Designing a minibinder against a heavy metal transport/detoxification protein

The target was a heavy metal transport/detoxification protein from Coriobacteriales, possibly a single domain of it.

Target sequence: MRYMIKTENMSCGHCEAAVEAALMRVAGVSDAEADSVSNIVEVDCERAIAADELKAAIESAGDYRMISVRPVTRS

Starting binder sequence: QKIRFLIRLSDDKYPYIRINQKRNRYKAFAALLKKTSDDKYRFVSFDDVFVYETNSLDEALEIIREYLRKFLQ

Predicted starting complex, target first:
């Protein structure tokens, strides 16, 4: 299962690493890719994860905001 | 390891391409961005976001060419 997340306020590689690390601590997350150019975050996971949980992780990494999230089927 | 390209097609169209390599896997990411300030960009729509994973660099590059071809008409 994959989520694509629109964020705001990521502006550098340090921001990317912080967001990725926070997401990797969420149970069920197997990979996270934060992109400060597009402000899109991709999360690969083993199960459905609540949007509030993703939001909490991203916003805990710094002054970043989750704007929206879209699940993407990997079939 | 990442390689990033930001391309300007017009005032409102900036295709953004990213290729990641982890071991023998390649991930091609593409999105259509719009410039919001001198150094800031924002993606336009999830419908224009593209991700493809492969163990072939040639395949990843060809998929990116196909994605870009859509904007060159």
């Amino acid at each position: 299962m994959r989520y694509m997340i629109k964020t705001e306020n990521m502006s550098c590689g340090h921001c990317e690493a912080a967001v990725e690390a926070a997401l990797m601590r969420v149970a069920g997350v197997s990979d996270a890719e934060a992109d400060s150019v597009s402000n899109i975050v991709e999360v690969d996971c083993e199960r459905a994860i609540a949007a509030d949980e993703l939001k909490a992780a991203i916003e805990s990494a710094g002054d970043y905001r989750m704007i929206s999230v879209r699940p993407v089927t990997r079939s | 390891q990442k390689i990033r390209f930001l391309i300007r097609l017009s005032d409102d169209k900036y295709p953004y391409i990213r290729i990641n390599q982890k071991r023998n896997r390649y991930k091609a990411f593409a999105a259509l961005l719009k410039k919001t300030s001198d150094d800031k960009y924002r993606f336009v729509s999830f419908d224009d976001v593209f991700v493809y994973e492969t163990n072939s660099l040639d395949e990843a590059l060809e998929i990116i060419r196909e994605y870009l071809r859509k904007f060159l008409q």

All structures and binding outcomes described here were computed, and none was measured.

The first step, K2R, was predicted to weaken binding. On binder strand 1, Lys2 had formed a salt bridge with target Glu33. Arginine turned instead to target Glu16, Glu20 and the backbone of Ala34, while binder Leu33 and Val49 lost some hydrophobic packing. The new polar contacts apparently did not repay those losses, and the starting design remained the baseline.

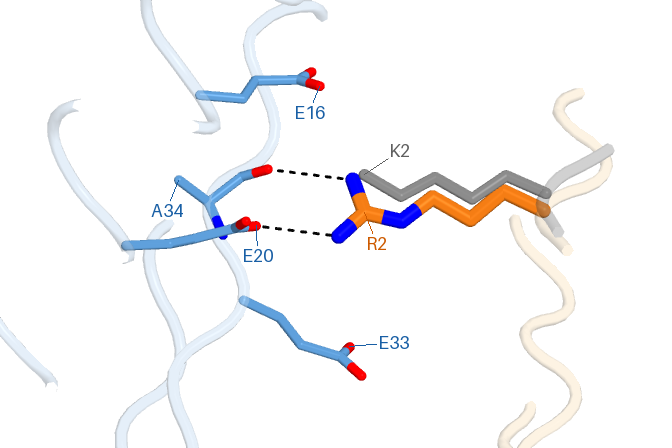
K2R is shown with the old side chain in gray, the new one in orange, and target Glu16, Glu20, Glu33 and Ala34 in blue. These views use one predicted model apiece and draw its polar contacts as dashes; the text follows the consensus of the predictions, so the two can differ.

With K27R, on strand 3, computed binding went up. Lysine had paired with target Glu42, and arginine kept that salt bridge while also reaching Asp31 and Asp44, though it still lay near target Arg2. Its broad guanidinium group probably suited this cluster of carboxylates better than a single amine. K27R entered the baseline.

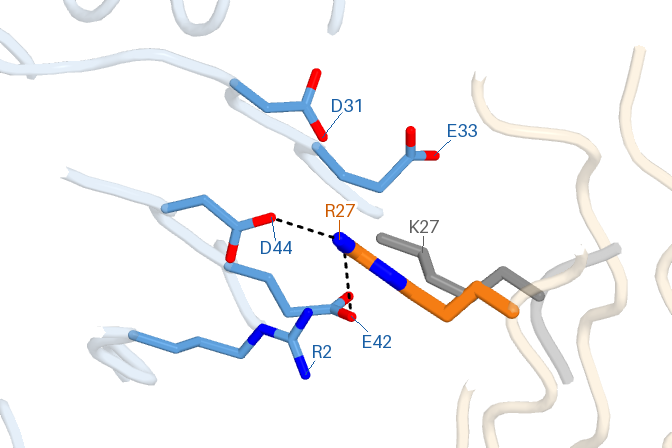
K27R is shown with target Arg2, Asp31, Glu42 and Asp44.

F43H, on strand 4, was predicted to improve binding and was carried forward. Histidine rested against target Lys6 and Ile40 just as phenylalanine had. Nearby, binder Phe46 gained contact with Ile40, and both Phe46 and binder Val49 gained backbone hydrogen bonds with target Arg70. The smaller ring may have let this region settle closer.

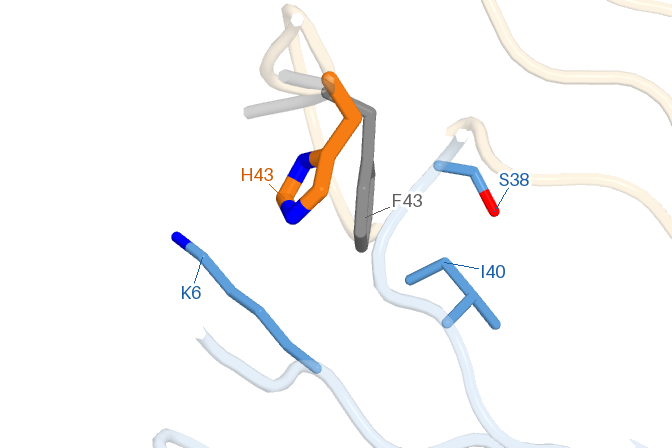
F43H is shown with target Lys6, Ser38 and Ile40.

The next step, F29Y/E53R, sent computed binding sharply down. On strand 3, Phe29 had lain against target Ser38, Ile40 and Glu42; tyrosine hydrogen-bonded to Ser38 but left Glu42. On strand 5, Arg53 paired with target Glu42 and Asp44 but replaced a salt bridge to target Arg2 with a meeting of like charges. Binder Arg18 also lost its bridge to Glu42. Either substitution could have contributed, and neither was kept.

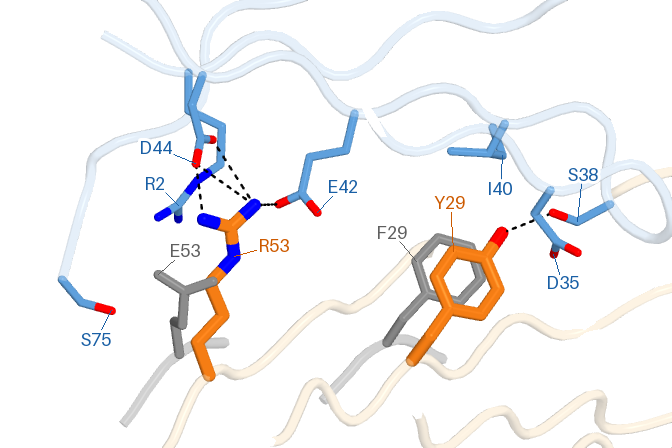
F29Y/E53R is shown with target Arg2, Ser38, Ile40, Glu42 and Asp44.

K22R, on strand 2, was predicted to impair binding. Both side chains formed salt bridges with target Asp31 and Glu33, but only lysine also packed against Asp31. Since the charge was unchanged, the difference may have lain in fit. Lys22 stayed.

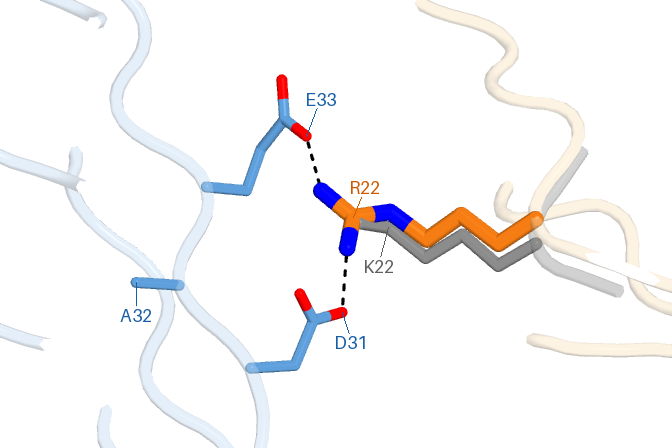
K22R is shown with target Asp31, Ala32 and Glu33.

Tried alone, F29Y was predicted to weaken binding greatly and was dropped. The ring held on to target Ile40 but lost Ser38 and Glu42, and binder Arg18 no longer lay against target Glu33. The site seemed to have little room for an added hydroxyl, which could also account for much of the loss with F29Y/E53R.

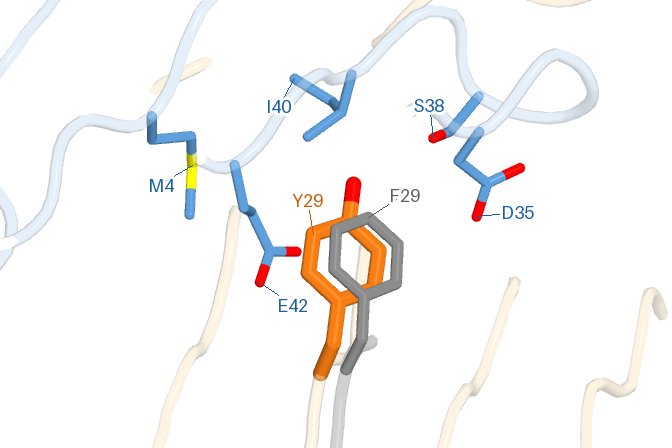
F29Y is shown with target Ser38, Ile40 and Glu42.

Computed binding went far down with Y16V/F29N, and the baseline stood. Tyr16, on strand 2, had hydrogen-bonded to target Asp35 and covered Asp35, Val37 and Ser38, next to the patch under binder Phe29. The variant could not be placed reliably on the target, so its contacts were unknown. Removing both rings plausibly cost too much packing surface.

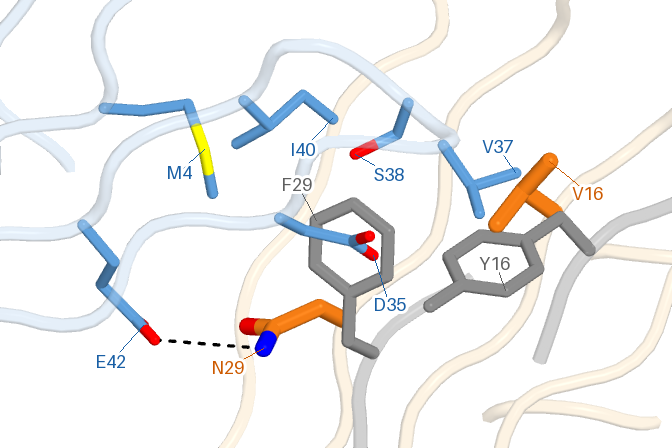
Y16V/F29N is shown with target Asp35, Val37, Ser38, Ile40 and Glu42.

R25Y, on strand 3, left computed binding about the same and was not adopted. Arginine had only grazed target Ser75, and tyrosine only brushed target Asp44 and Arg74, as might be expected of a position on the rim of the interface.

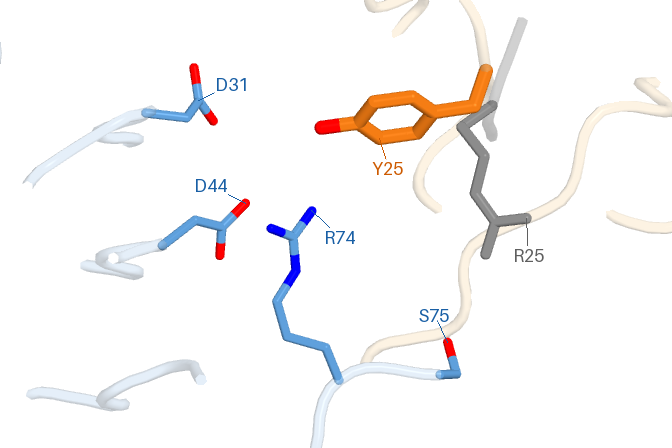
R25Y is shown with target Asp44, Arg74 and Ser75.

The charge reversal R27E was predicted to impair binding. Glutamate paired with target Arg2, but it gave up the salt bridges to target Asp31, Glu42 and Asp44 and sat near the negative charges of Glu33 and Glu42. The acidic cluster appeared to matter more than the basic neighbor, and Arg27 was retained.

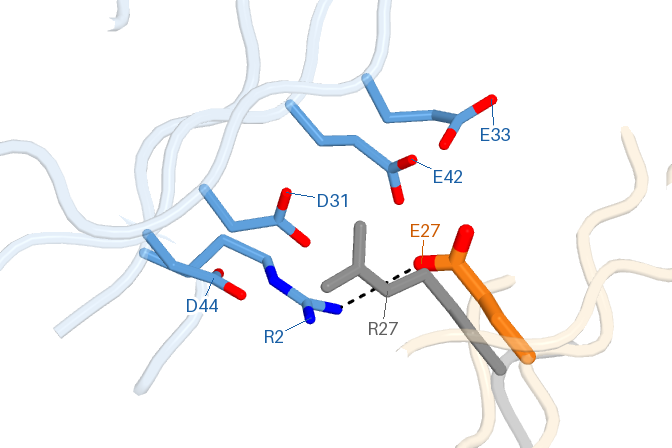
R27E is shown with target Arg2, Asp31, Glu33, Glu42 and Asp44.

Under F29L/V51S, computed binding went down. Leu29 touched target Asp35 and Ile40 but not Ser38 or Glu42. On strand 5, Ser51 traded valine's packing against target Met4 for a hydrogen bond to Glu42, while binder Arg27 lost its bridge to that same glutamate. Poorer packing at either position may have been responsible, and the pair was set aside.

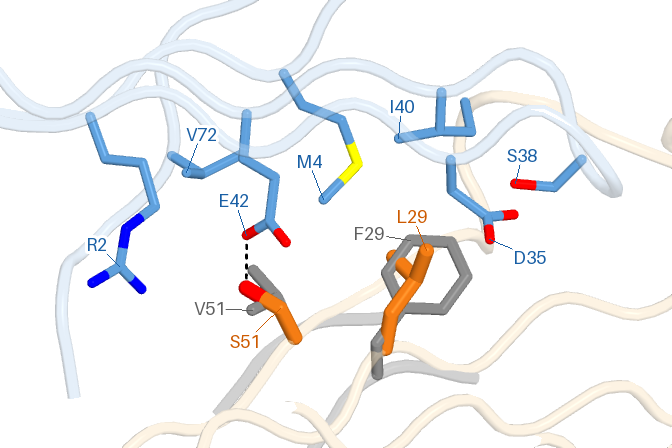
F29L/V51S is shown with target Met4, Asp35, Ser38, Ile40 and Glu42.

R27K/F29L was predicted to weaken binding severely, leaving the baseline unchanged. Lys27 paired with target Asp31, Glu33 and Asp44 but missed Glu42, and Leu29 retained only target Ile40. Binder Lys2 and Arg18 also lost their bridges to target Glu33 and Asp35, respectively. Both substituted positions had let go of Glu42, which may have unsettled the surrounding network.

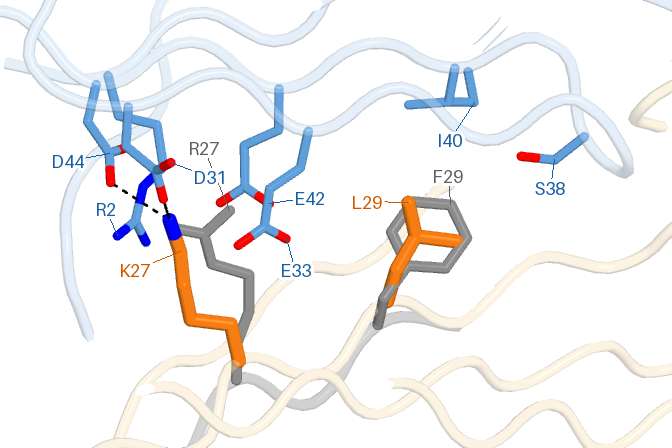
R27K/F29L is shown with target Asp31, Glu33, Ile40, Glu42 and Asp44.

With R18P, on strand 2, computed binding went steeply down. Arginine had formed salt bridges with target Glu33, Asp35 and Glu42, whereas proline scarcely reached Asp35. Proline lacks both the charge and the backbone NH used in strand pairing, so it may have disturbed the sheet as well. Arg18 stayed.

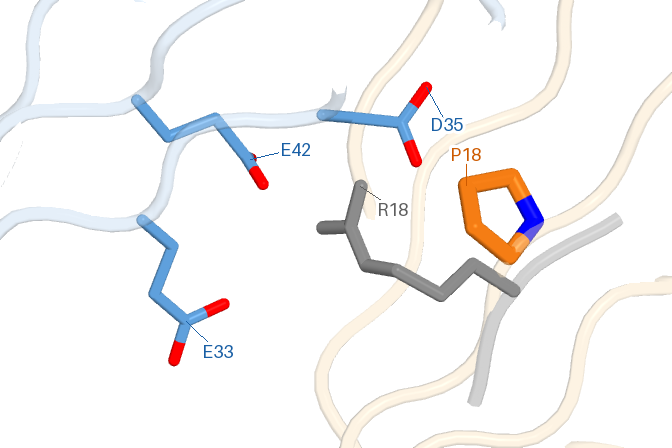
R18P is shown with target Glu33, Asp35 and Glu42.

Further along that strand, N20V was predicted to impair binding greatly and was discarded. Asparagine had donated a hydrogen bond to target Glu33, while valine merely pressed against it. Covering a carboxylate without offering a polar partner is generally costly, and that was the likely problem here.

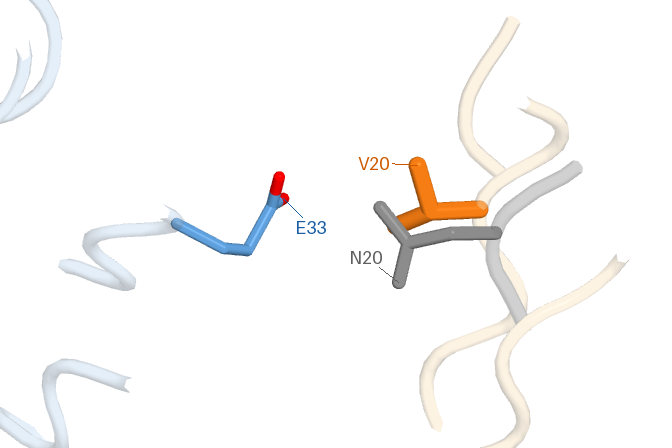
N20V is shown with target Glu33.

K35Q/H43V was predicted to strengthen binding, and both substitutions joined the baseline. Position 35, on binder strand 3, had no lasting contact with the target before or after. Val43 kept histidine's contact with target Ile40 but not Lys6, and binder Phe46 gained packing against target Val69. A compact side chain may have helped the neighboring loop fit, although neither substitution was tested alone.

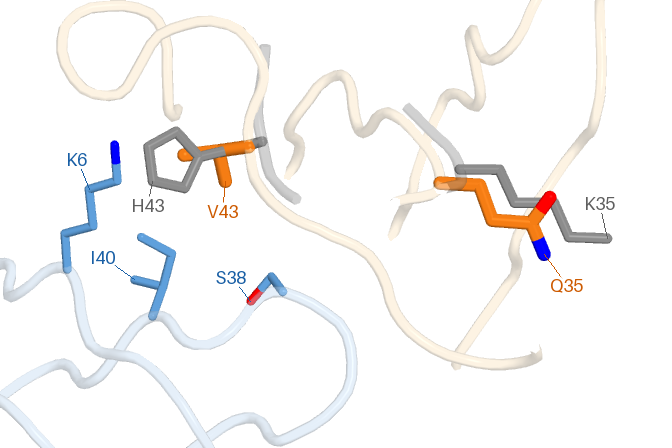
K35Q/H43V is shown with target Lys6, Ser38 and Ile40.

V43S brought computed binding down and was not kept. Serine lost valine's contact with target Ile40 and found no steady replacement. Binder Phe46 and Val49 lost their backbone hydrogen bonds with target Arg70, although binder Asp47 gained a salt bridge to it. Position 43 seemed to need enough bulk to reach Ile40.

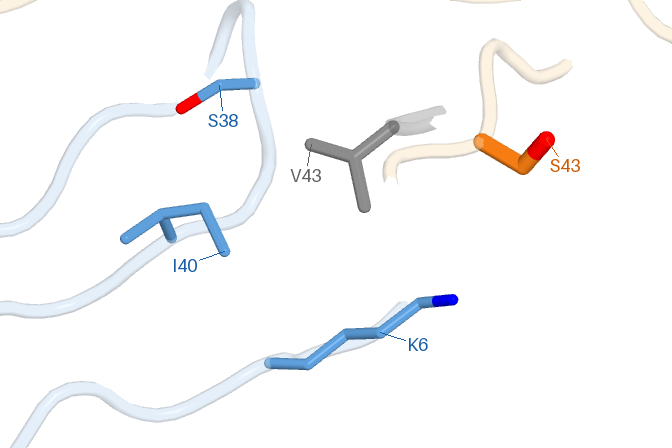
V43S is shown with target Lys6, Ser38 and Ile40.

Computed binding was essentially unchanged by V51M. The longer side chain lay against target Arg2 instead of Met4, and binder Arg27 lost its bridge to target Asp31. The contacts did not make clear why these changes evened out. The baseline kept Val51.

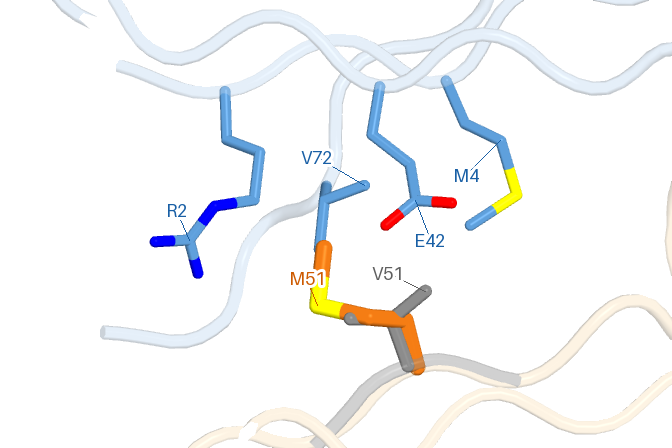
V51M is shown with target Arg2 and Met4.

R27K/D38K was predicted to weaken binding and was not adopted. Lys27 paired with target Glu33 and Glu42 but lacked arginine's bridges to Asp31 and Asp44, and binder Phe29 slipped off Glu42. Position 38, in a binder loop, made no stable target contact in either form. The result agreed with the earlier preference for Arg27, though an effect of D38K could not be excluded.

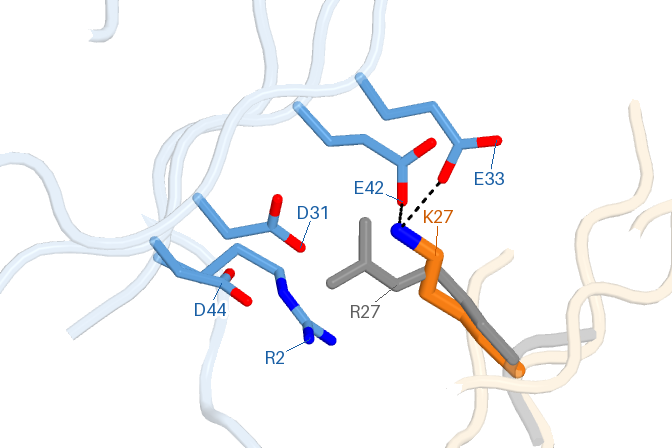
R27K is shown with target Asp31, Glu33, Glu42 and Asp44.

The best design overall differed from the start by K27R/K35Q/F43V. Its computed binding was far better, and its interface was predicted with confidence.

Final binder sequence: QKIRFLIRLSDDKYPYIRINQKRNRYRAFAALLKQTSDDKYRVVSFDDVFVYETNSLDEALEIIREYLRKFLQ

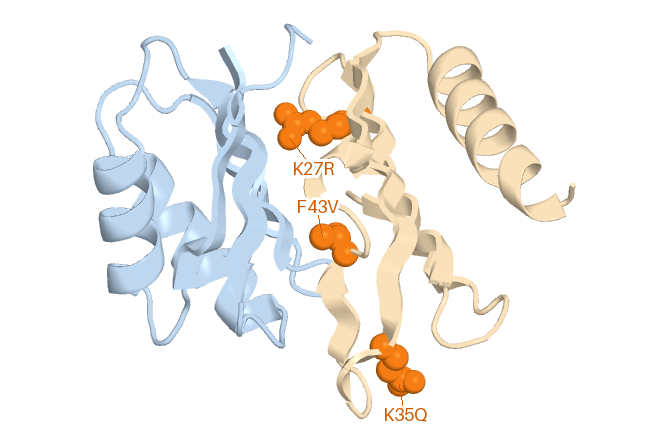
The whole final complex is shown with the target in pale blue, the binder in pale orange, and the side chains that differ from the start as orange spheres.

The predictions favored a binder that met the target's acidic surface, formed by Asp31, Glu33, Asp35, Glu42 and Asp44, with positive charges and hydrogen bond donors. On the binder, that meant arginine at 18 and 27, lysine at 2 and 22, and asparagine at 20. Lysine and arginine were not interchangeable, and the preference depended on the position.

They also favored close packing beside those charges. Binder Tyr16, Phe29 and Leu33 covered the patch around target Val37, Ser38 and Ile40, and position 43 did best with a side chain smaller than phenylalanine that still reached Ile40. The hydrophobic binder residues Phe46, Val49 and Val51 gathered around target Met4, with Phe46 and Val49 also making backbone hydrogen bonds with target Arg70. The roles of Leu33, Phe46 and Val49 rested on modelled contacts alone, since they were never varied. The binder changes to avoid, by these predictions, were replacing Phe29, even with tyrosine, and introducing proline at 18, valine at 20, a negative charge at 27 or serine at 43.